The target is a winged helix-turn-helix transcriptional regulator, or possibly one domain of it, from an unclassified Leisingera bacterium.

Target sequence: MTDHSPEICRSECLLNGALEFFGDCWSLLIVRDLLQGPKQFSQILRMEEGISTGTLTNRLSRLVSLGVLARQVCENDRRAVSYELTDKGRALEPVLLEMALWMAEHTDTEFPPEDLEMLHGRAREICQTRMNRDG

Starting nanobody (VHH), numbered sequentially along the chain: QVQLQESGGGLVQPGGSLRLSCAASGSISSFNSMGWYRQTPGNQRELVATITSSGSTYYADSLKGRFTISRENAENTVYLQMNSLKPEDTAIYYCKYTDLIAALYGEAYWGQGTQVTVSS

Structure prediction before any mutation:
Amino acid sequence: MTDHSPEICRSECLLNGALEFFGDCWSLLIVRDLLQGPKQFSQILRMEEGISTGTLTNRLSRLVSLGVLARQVCENDRRAVSYELTDKGRALEPVLLEMALWMAEHTDTEFPPEDLEMLHGRAREICQTRMNRDG
Amino acid sequence: QVQLQESGGGLVQPGGSLRLSCAASGSISSFNSMGWYRQTPGNQRELVATITSSGSTYYADSLKGRFTISRENAENTVYLQMNSLKPEDTAIYYCKYTDLIAALYGEAYWGQGTQVTVSS
Repeated sequence: MTDHSPEICRSECLLNGALEFFGDCWSLLIVRDLLQGPKQFSQILRMEEGISTGTLTNRLSRLVSLGVLARQVCENDRRAVSYELTDKGRALEPVLLEMALWMAEHTDTEFPPEDLEMLHGRAREICQTRMNRDG
Repeated sequence: QVQLQESGGGLVQPGGSLRLSCAASGSISSFNSMGWYRQTPGNQRELVATITSSGSTYYADSLKGRFTISRENAENTVYLQMNSLKPEDTAIYYCKYTDLIAALYGEAYWGQGTQVTVSS
């Protein structure tokens, strides 16, 4: 079977399902970097956390198969491949935001108060948008 | 990827006013924050004011009322109106840009600074 049909599903819990998508050390960091826009493999490989080529190859393939990323081949150069977030992938922005807020609020991580307030403001905006869809 | 161009500093007498501006160019995120910090020799940069792309402002407590930050999103430009200036406001004023990604890294983009000098 291919990667779309995992042979072991530990449970139907939504949190478990999310961890099966993103519960490794790299997948959400790749999403973070692609929030800046499309990037080629070599650009993603340069992340400060130091991902290996093998790991990056594996994670990009899986994220594409899950519909989180789209892989684009340059029309003029078949070696020129870029990756970008799909709408499904961009929907992970609030997840990254809340993880960062949790770190700032619950650890000794020093973070400028004005930047923390900026992030809280964004979180409130997202929450209001979700509530307004019911109207 | 983001370039900041500051202007508006100079010499002014106590009680006077100055208006600083900072234009951002390059890869500007739709959700971002820009603002001003200031620094005197031998001290850390301190917050003056910030404003987000959605218009939310944040001021250092001691400066609220004398300083006003505003923003022109079409040009990615922020302004700091400084009124009732005091000798204590003498410093190099730095423009700062950040967005969600830069904040996740604990980083920001900084201008080169503009000198503000308040003396009789």

The site is mostly helical. It includes the target's R32 to Q36, E93 to A100, and F111 to E125, where acidic E114, D115 and E117 lie beside nonpolar M118 and L119. All structures and binding effects described here are computed, and none is measured. Each trial mutates the template, the best nanobody so far, and is compared with it.

## Trial 1: F31I and Y58F

F31I in CDR1 and Y58F in CDR2 leave computed binding about level. I31 keeps the phenylalanine's contact with target M118 but loses R122. F58, lacking the hydroxyl, still lies against target E114 and E117 and adds P113. The gains and losses may cancel, and the template is unchanged.

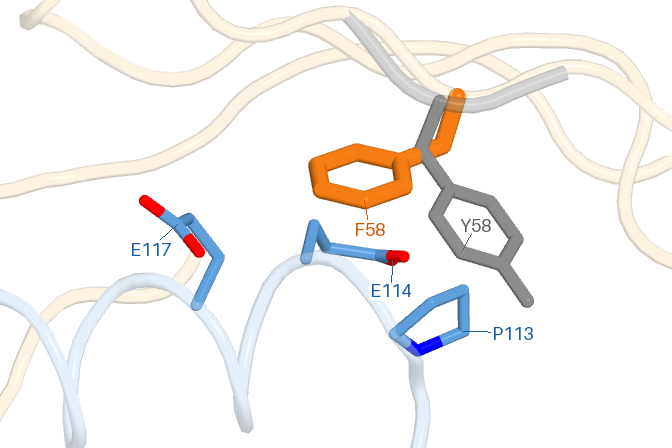
Y58F beside target P113, E114 and E117, with the old binder laid onto the new pose, the old side chain gray, the new one orange and target residues blue. The close-ups each come from a single predicted structure, whose polar contacts are dashed; the description keeps to bonds found in a majority of the models.

## Trial 2: Y58G and I101L

With Y58G and the CDR3 mutation I101L, the design ranks far worse. No reliable pose emerges. Glycine removes the ring that covers target E114 and E117, while leucine reshapes the side chain resting on target L35 and Q36. Either could be responsible.

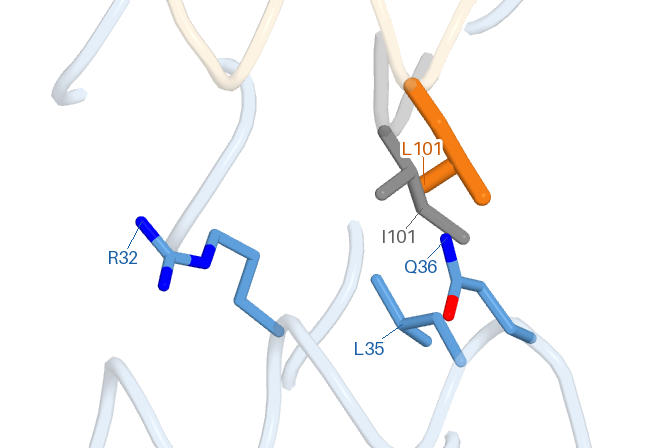
I101L with target R32, L35 and Q36.

## Trial 3: F31M and Y58I

F31M with Y58I is predicted to be severely damaging. The complex cannot be modelled confidently. Both mutations replace flat rings, one against target M118 and R122 and the other against E114 and E117. Position 58 has again lost its ring, which suggests that shape matters there.

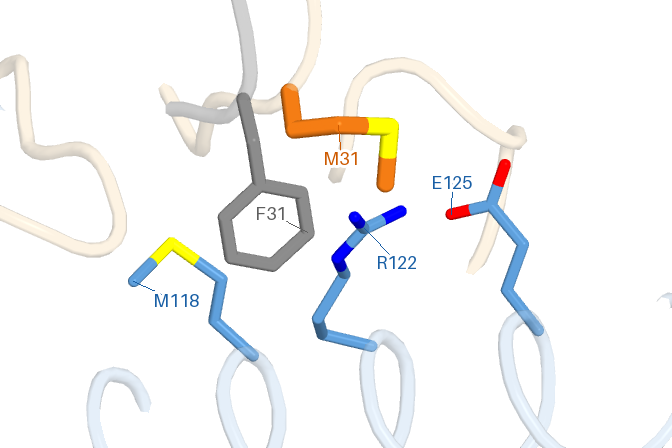
F31M with target M118, R122 and E125.

## Trial 4: S33A and Y58F

S33A in CDR1 together with Y58F comes out ahead in the prediction. A33 touches target E114, whereas serine touched M118. As in trial 1, F58 adds target P113 and the nanobody's T50 gains a hydrogen bond to E114. Removing the hydroxyls may let CDR1 and CDR2 fit more closely around this glutamate. Both mutations enter the template.

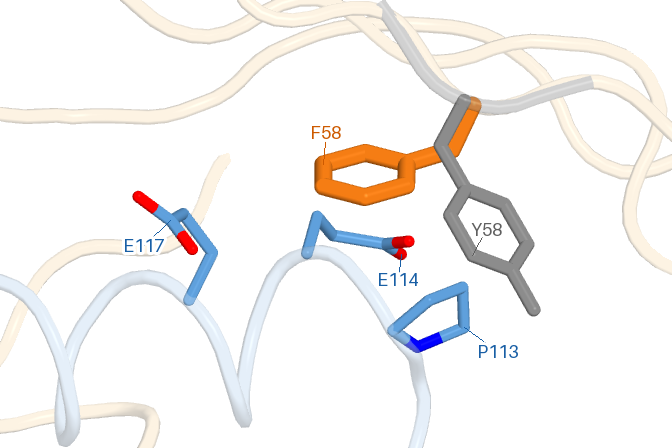
Y58F with target P113, E114 and E117, the old binder laid onto the new pose.

## Trial 5: A33N and K96I

Computed binding goes down with A33N and the CDR3 mutation K96I. The lysine forms salt bridges with target E114 and D115, whereas uncharged isoleucine only rests against E114. N33 leaves E114 and just grazes M118, the pose moves, and the nanobody's T50 loses its hydrogen bond. Leaving the acidic pair without a countercharge is a plausible cause.

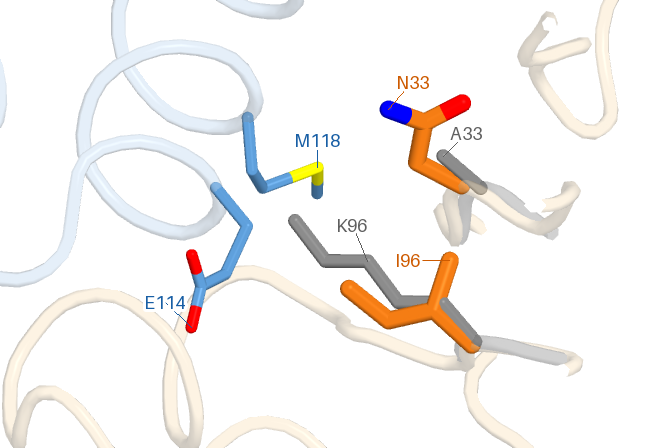
K96I and A33N with target E114 and M118, the old binder laid onto the new pose.

## Trial 6: F58Y and T98V

F58Y with T98V in CDR3 ranks worse. Valine sits against target D115 and M118, which threonine only brushes, but offers the aspartate no polar partner. Y58 gives up target P113, and in the shifted pose the nanobody's A33 and T50 lose their contact and hydrogen bond, respectively, with E114. That loosening may outweigh the added packing.

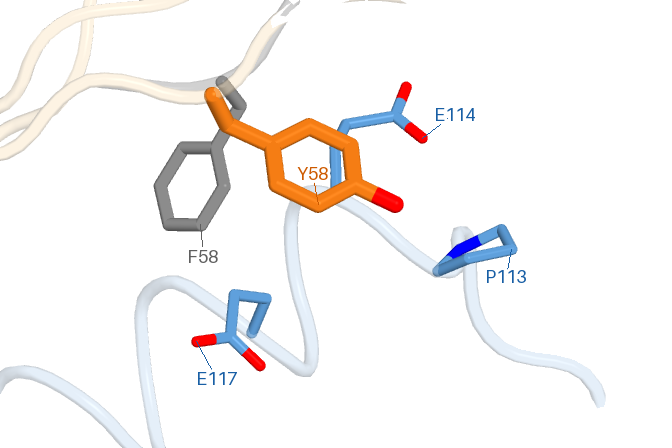
F58Y with target P113, E114 and E117, the old binder laid onto the new pose.

## Trial 7: A33V and L104W

A33V and the CDR3 mutation L104W are expected to hurt greatly. The model finds no dependable pose. Both add bulk, where A33 meets target E114 and L104 meets target L119, so crowding at either place is possible.

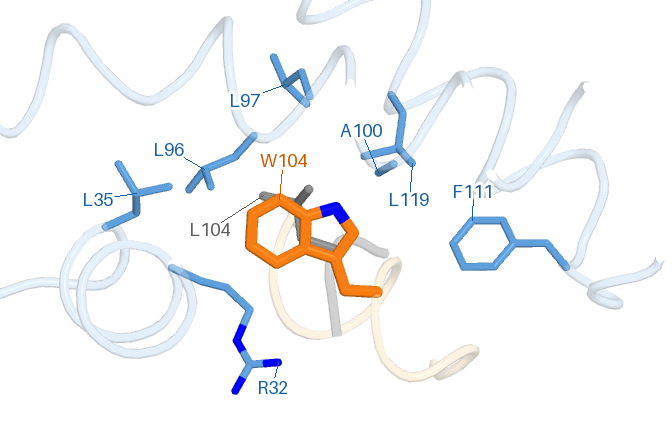
L104W with target R32, L35, L96, L97, A100, F111 and L119.

## Trial 8: L100Y and Y105T

L100Y and Y105T, both in CDR3, are predicted to be tolerated, with no clear gain. Y100 trades leucine's contact with target L119 for M118 and hydrogen-bonds to E93 and R122. The shorter T105 keeps target R32 and Q36 but loses D33. The nanobody's framework Y37 and CDR2 T50 also lose their hydrogen bonds to E114, perhaps offsetting the new ones. The template stays.

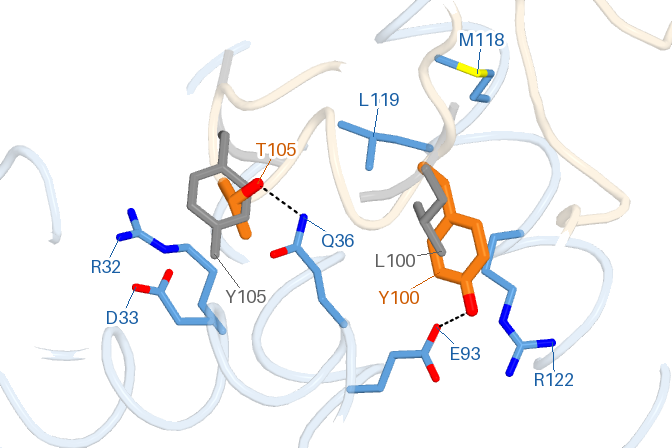
L100Y and Y105T with target R32, D33, Q36, E93, M118, L119 and R122.

## Trial 9: T98N and L100V

Computed binding goes up sharply with T98N and L100V. Where threonine hardly reaches the target, asparagine lies against D115 and hydrogen-bonds to it, as suits an amide facing a carboxylate. The smaller V100 retains leucine's contacts with target L119 and R122. The new bond is the most visible explanation, although valine may contribute. Both mutations are carried forward.

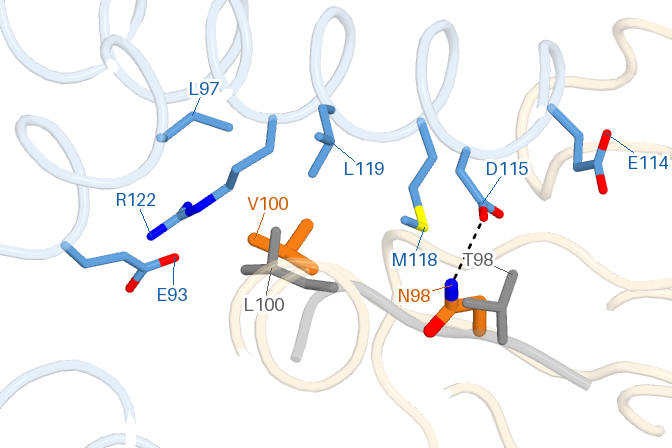
L100V and T98N with target E93, L97, E114, D115, M118, L119 and R122.

## Trial 10: T50K and T52N

The CDR2 pair T50K and T52N comes out far behind in the prediction. Its placement on the target is uncertain. In the template, T50 hydrogen-bonds to target E114 and T52 sits against E114 and E117. Lysine has a suitable charge for this patch, but may be too long for a space that threonine fills.

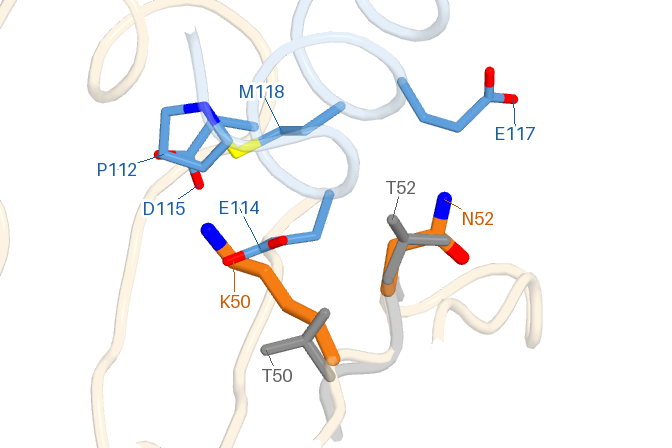
T52N and T50K with target P112, E114, D115, E117 and M118, the variant laid onto the earlier design's pose.

## Trial 11: F31Y and F58Y

F31Y with F58Y is expected to hurt. Y31 touches target G121, R122 and E125, just as phenylalanine does. Y58 and the nanobody's S54 and S56 gain hydrogen bonds to target E117, while its Y37 and K96 lose their hydrogen bond and salt bridge to E114. Bonds to E117 appear to be a poor exchange for those to E114.

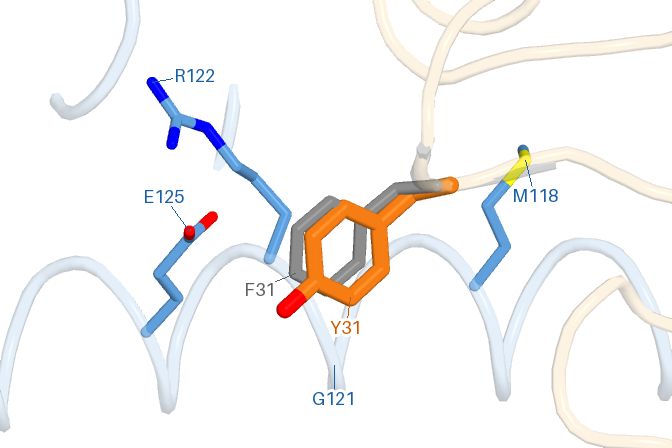
F31Y with target M118, G121, R122 and E125.

## Trial 12: F31Y and F58N

F31Y paired with F58N ranks far worse. Y31 trades target E125 for M118, and N58 makes no lasting contact where phenylalanine covers P113, E114 and E117. The nanobody's A33, T50 and T52 all lose interactions with E114. Only position 58 differs from trial 11, so the steeper fall points to the missing ring.

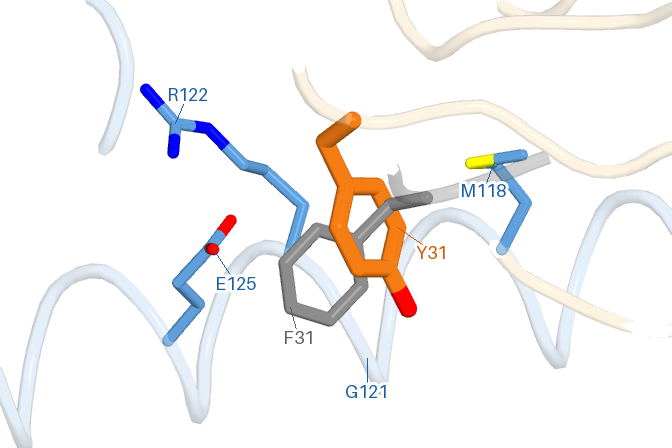
F31Y with target M118, G121, R122 and E125.

## Trial 13: F58R and V100L

Computed binding drops steeply with F58R and V100L. Arginine forms a salt bridge with target E117, but abandons P113 and E114 and approaches the like-charged R124. In the altered pose, L100 touches target L97 instead of L119 and R122. Leucine served at this position in earlier templates, so arginine is the likelier cause.

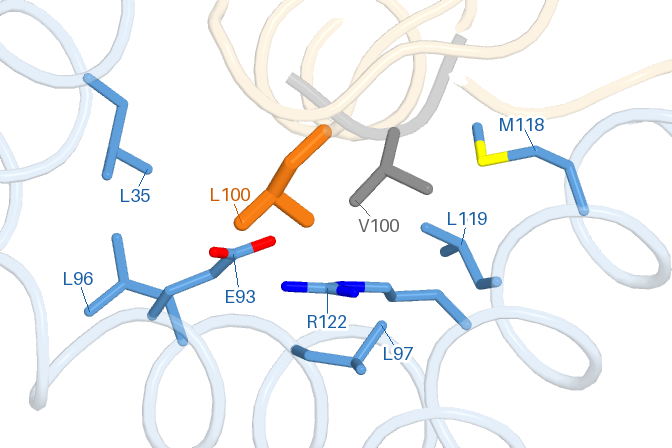
V100L with target L35, E93, L96, L97, M118, L119 and R122.

## Trial 14: S56R and K96L

S56R in CDR2 with K96L is predicted to be highly damaging. Serine only skims target E117, while arginine ends up near the positive R124. Leucine touches target E114 but cannot replace lysine's salt bridges to E114 and D115, and the pose moves. Repulsion and lost charge pairing may both contribute.

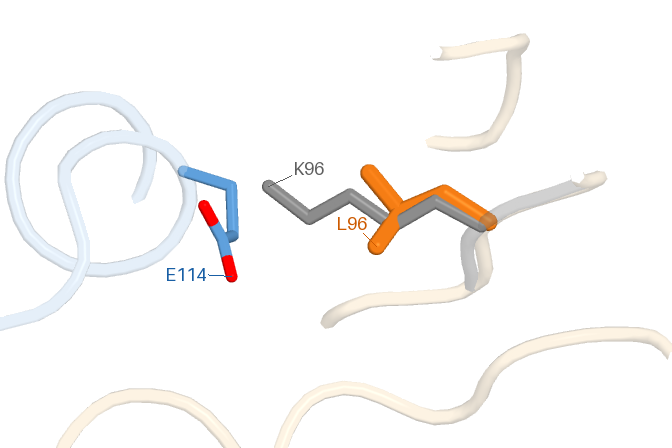
K96L with target E114, the old binder laid onto the new pose.

## Trial 15: F31I and Y105K

F31I with Y105K is predicted to be advantageous. Like tyrosine, K105 lies against target R32 and Q36, and it adds a salt bridge to D33 and a hydrogen bond to Q36, despite the nearby positive K39. I31 keeps target R122 and exchanges G121 and E125 for M118. F31I was part of a neutral pair in trial 1, which hints that lysine supplies the gain. Both mutations join the template.

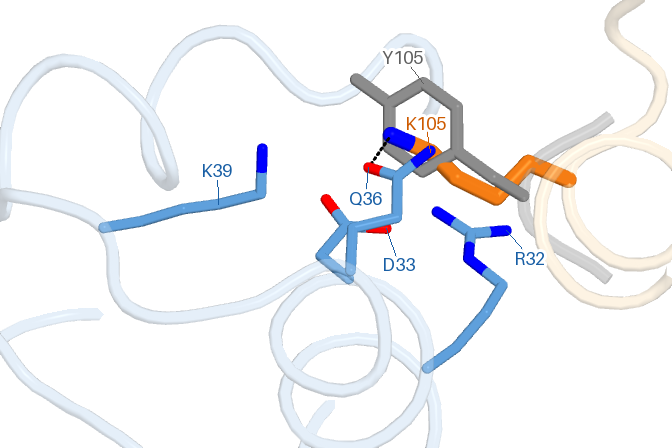
Y105K with target R32, D33, Q36 and K39.

## Trial 16: A33S and A103G

A33S with the CDR3 mutation A103G comes out far behind in the prediction. Serine hydrogen-bonds to target D115 but gives up alanine's packing on E114 and M118. Glycine loses alanine's contact with D115 and only brushes target F111. The nanobody's T50 also loses its bond to E114. Poorer packing, or a more flexible CDR3, may explain the fall.

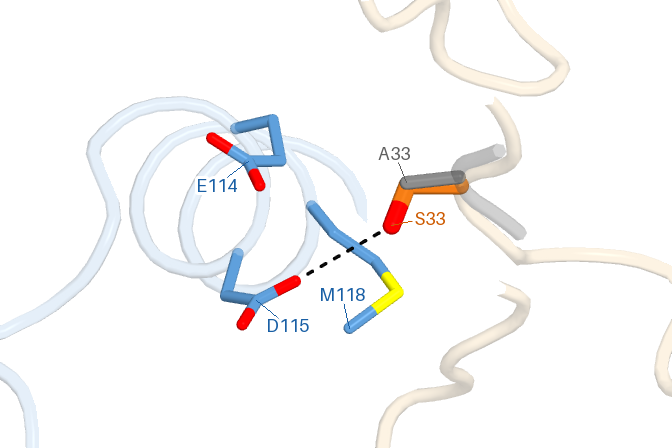
A33S with target E114, D115 and M118.

## What the predictions favor

The best design is the one from trial 15, carrying F31I, S33A, Y58F, T98N, L100V and Y105K. It ranks far better than the starting nanobody, and its interface is modelled with confidence.

Final sequence: QVQLQESGGGLVQPGGSLRLSCAASGSISSINAMGWYRQTPGNQRELVATITSSGSTFYADSLKGRFTISRENAENTVYLQMNSLKPEDTAIYYCKYNDVIAALKGEAYWGQGTQVTVSS

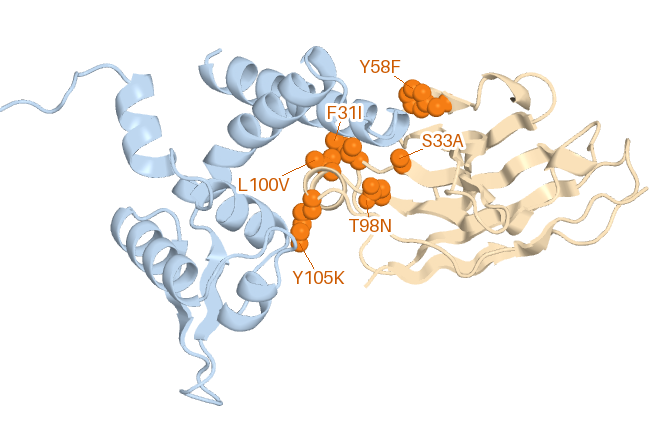
The final complex, with the target pale blue, the binder pale orange and side chains that differ from the start as orange spheres.

Because mutations come in pairs, most single-position preferences are inferences. The predictions chiefly favor a close, complementary fit around target E114 and D115. The nanobody supplies a positive charge at K96, hydrogen-bond donors at Y37, T50 and N98, small nonpolar side chains at A33 and A103, and compact packing at T52. Position 58 favors an aromatic ring, preferably phenylalanine, over target P113, E114 and E117.

The neighboring surface suits medium-sized nonpolar side chains: nanobody I31 and V100 against target M118 and R122, L104 against L97 and L119, and I101 against L35 and Q36. At position 105, lysine pairs well with target D33.

The changes to avoid are removing the charge at nanobody position 96 or the ring at 58, adding bulk at 33, 50 or 104, and placing arginine at 56 or 58, near target R124. New polar bonds elsewhere are not predicted to help when they cost the interactions with E114.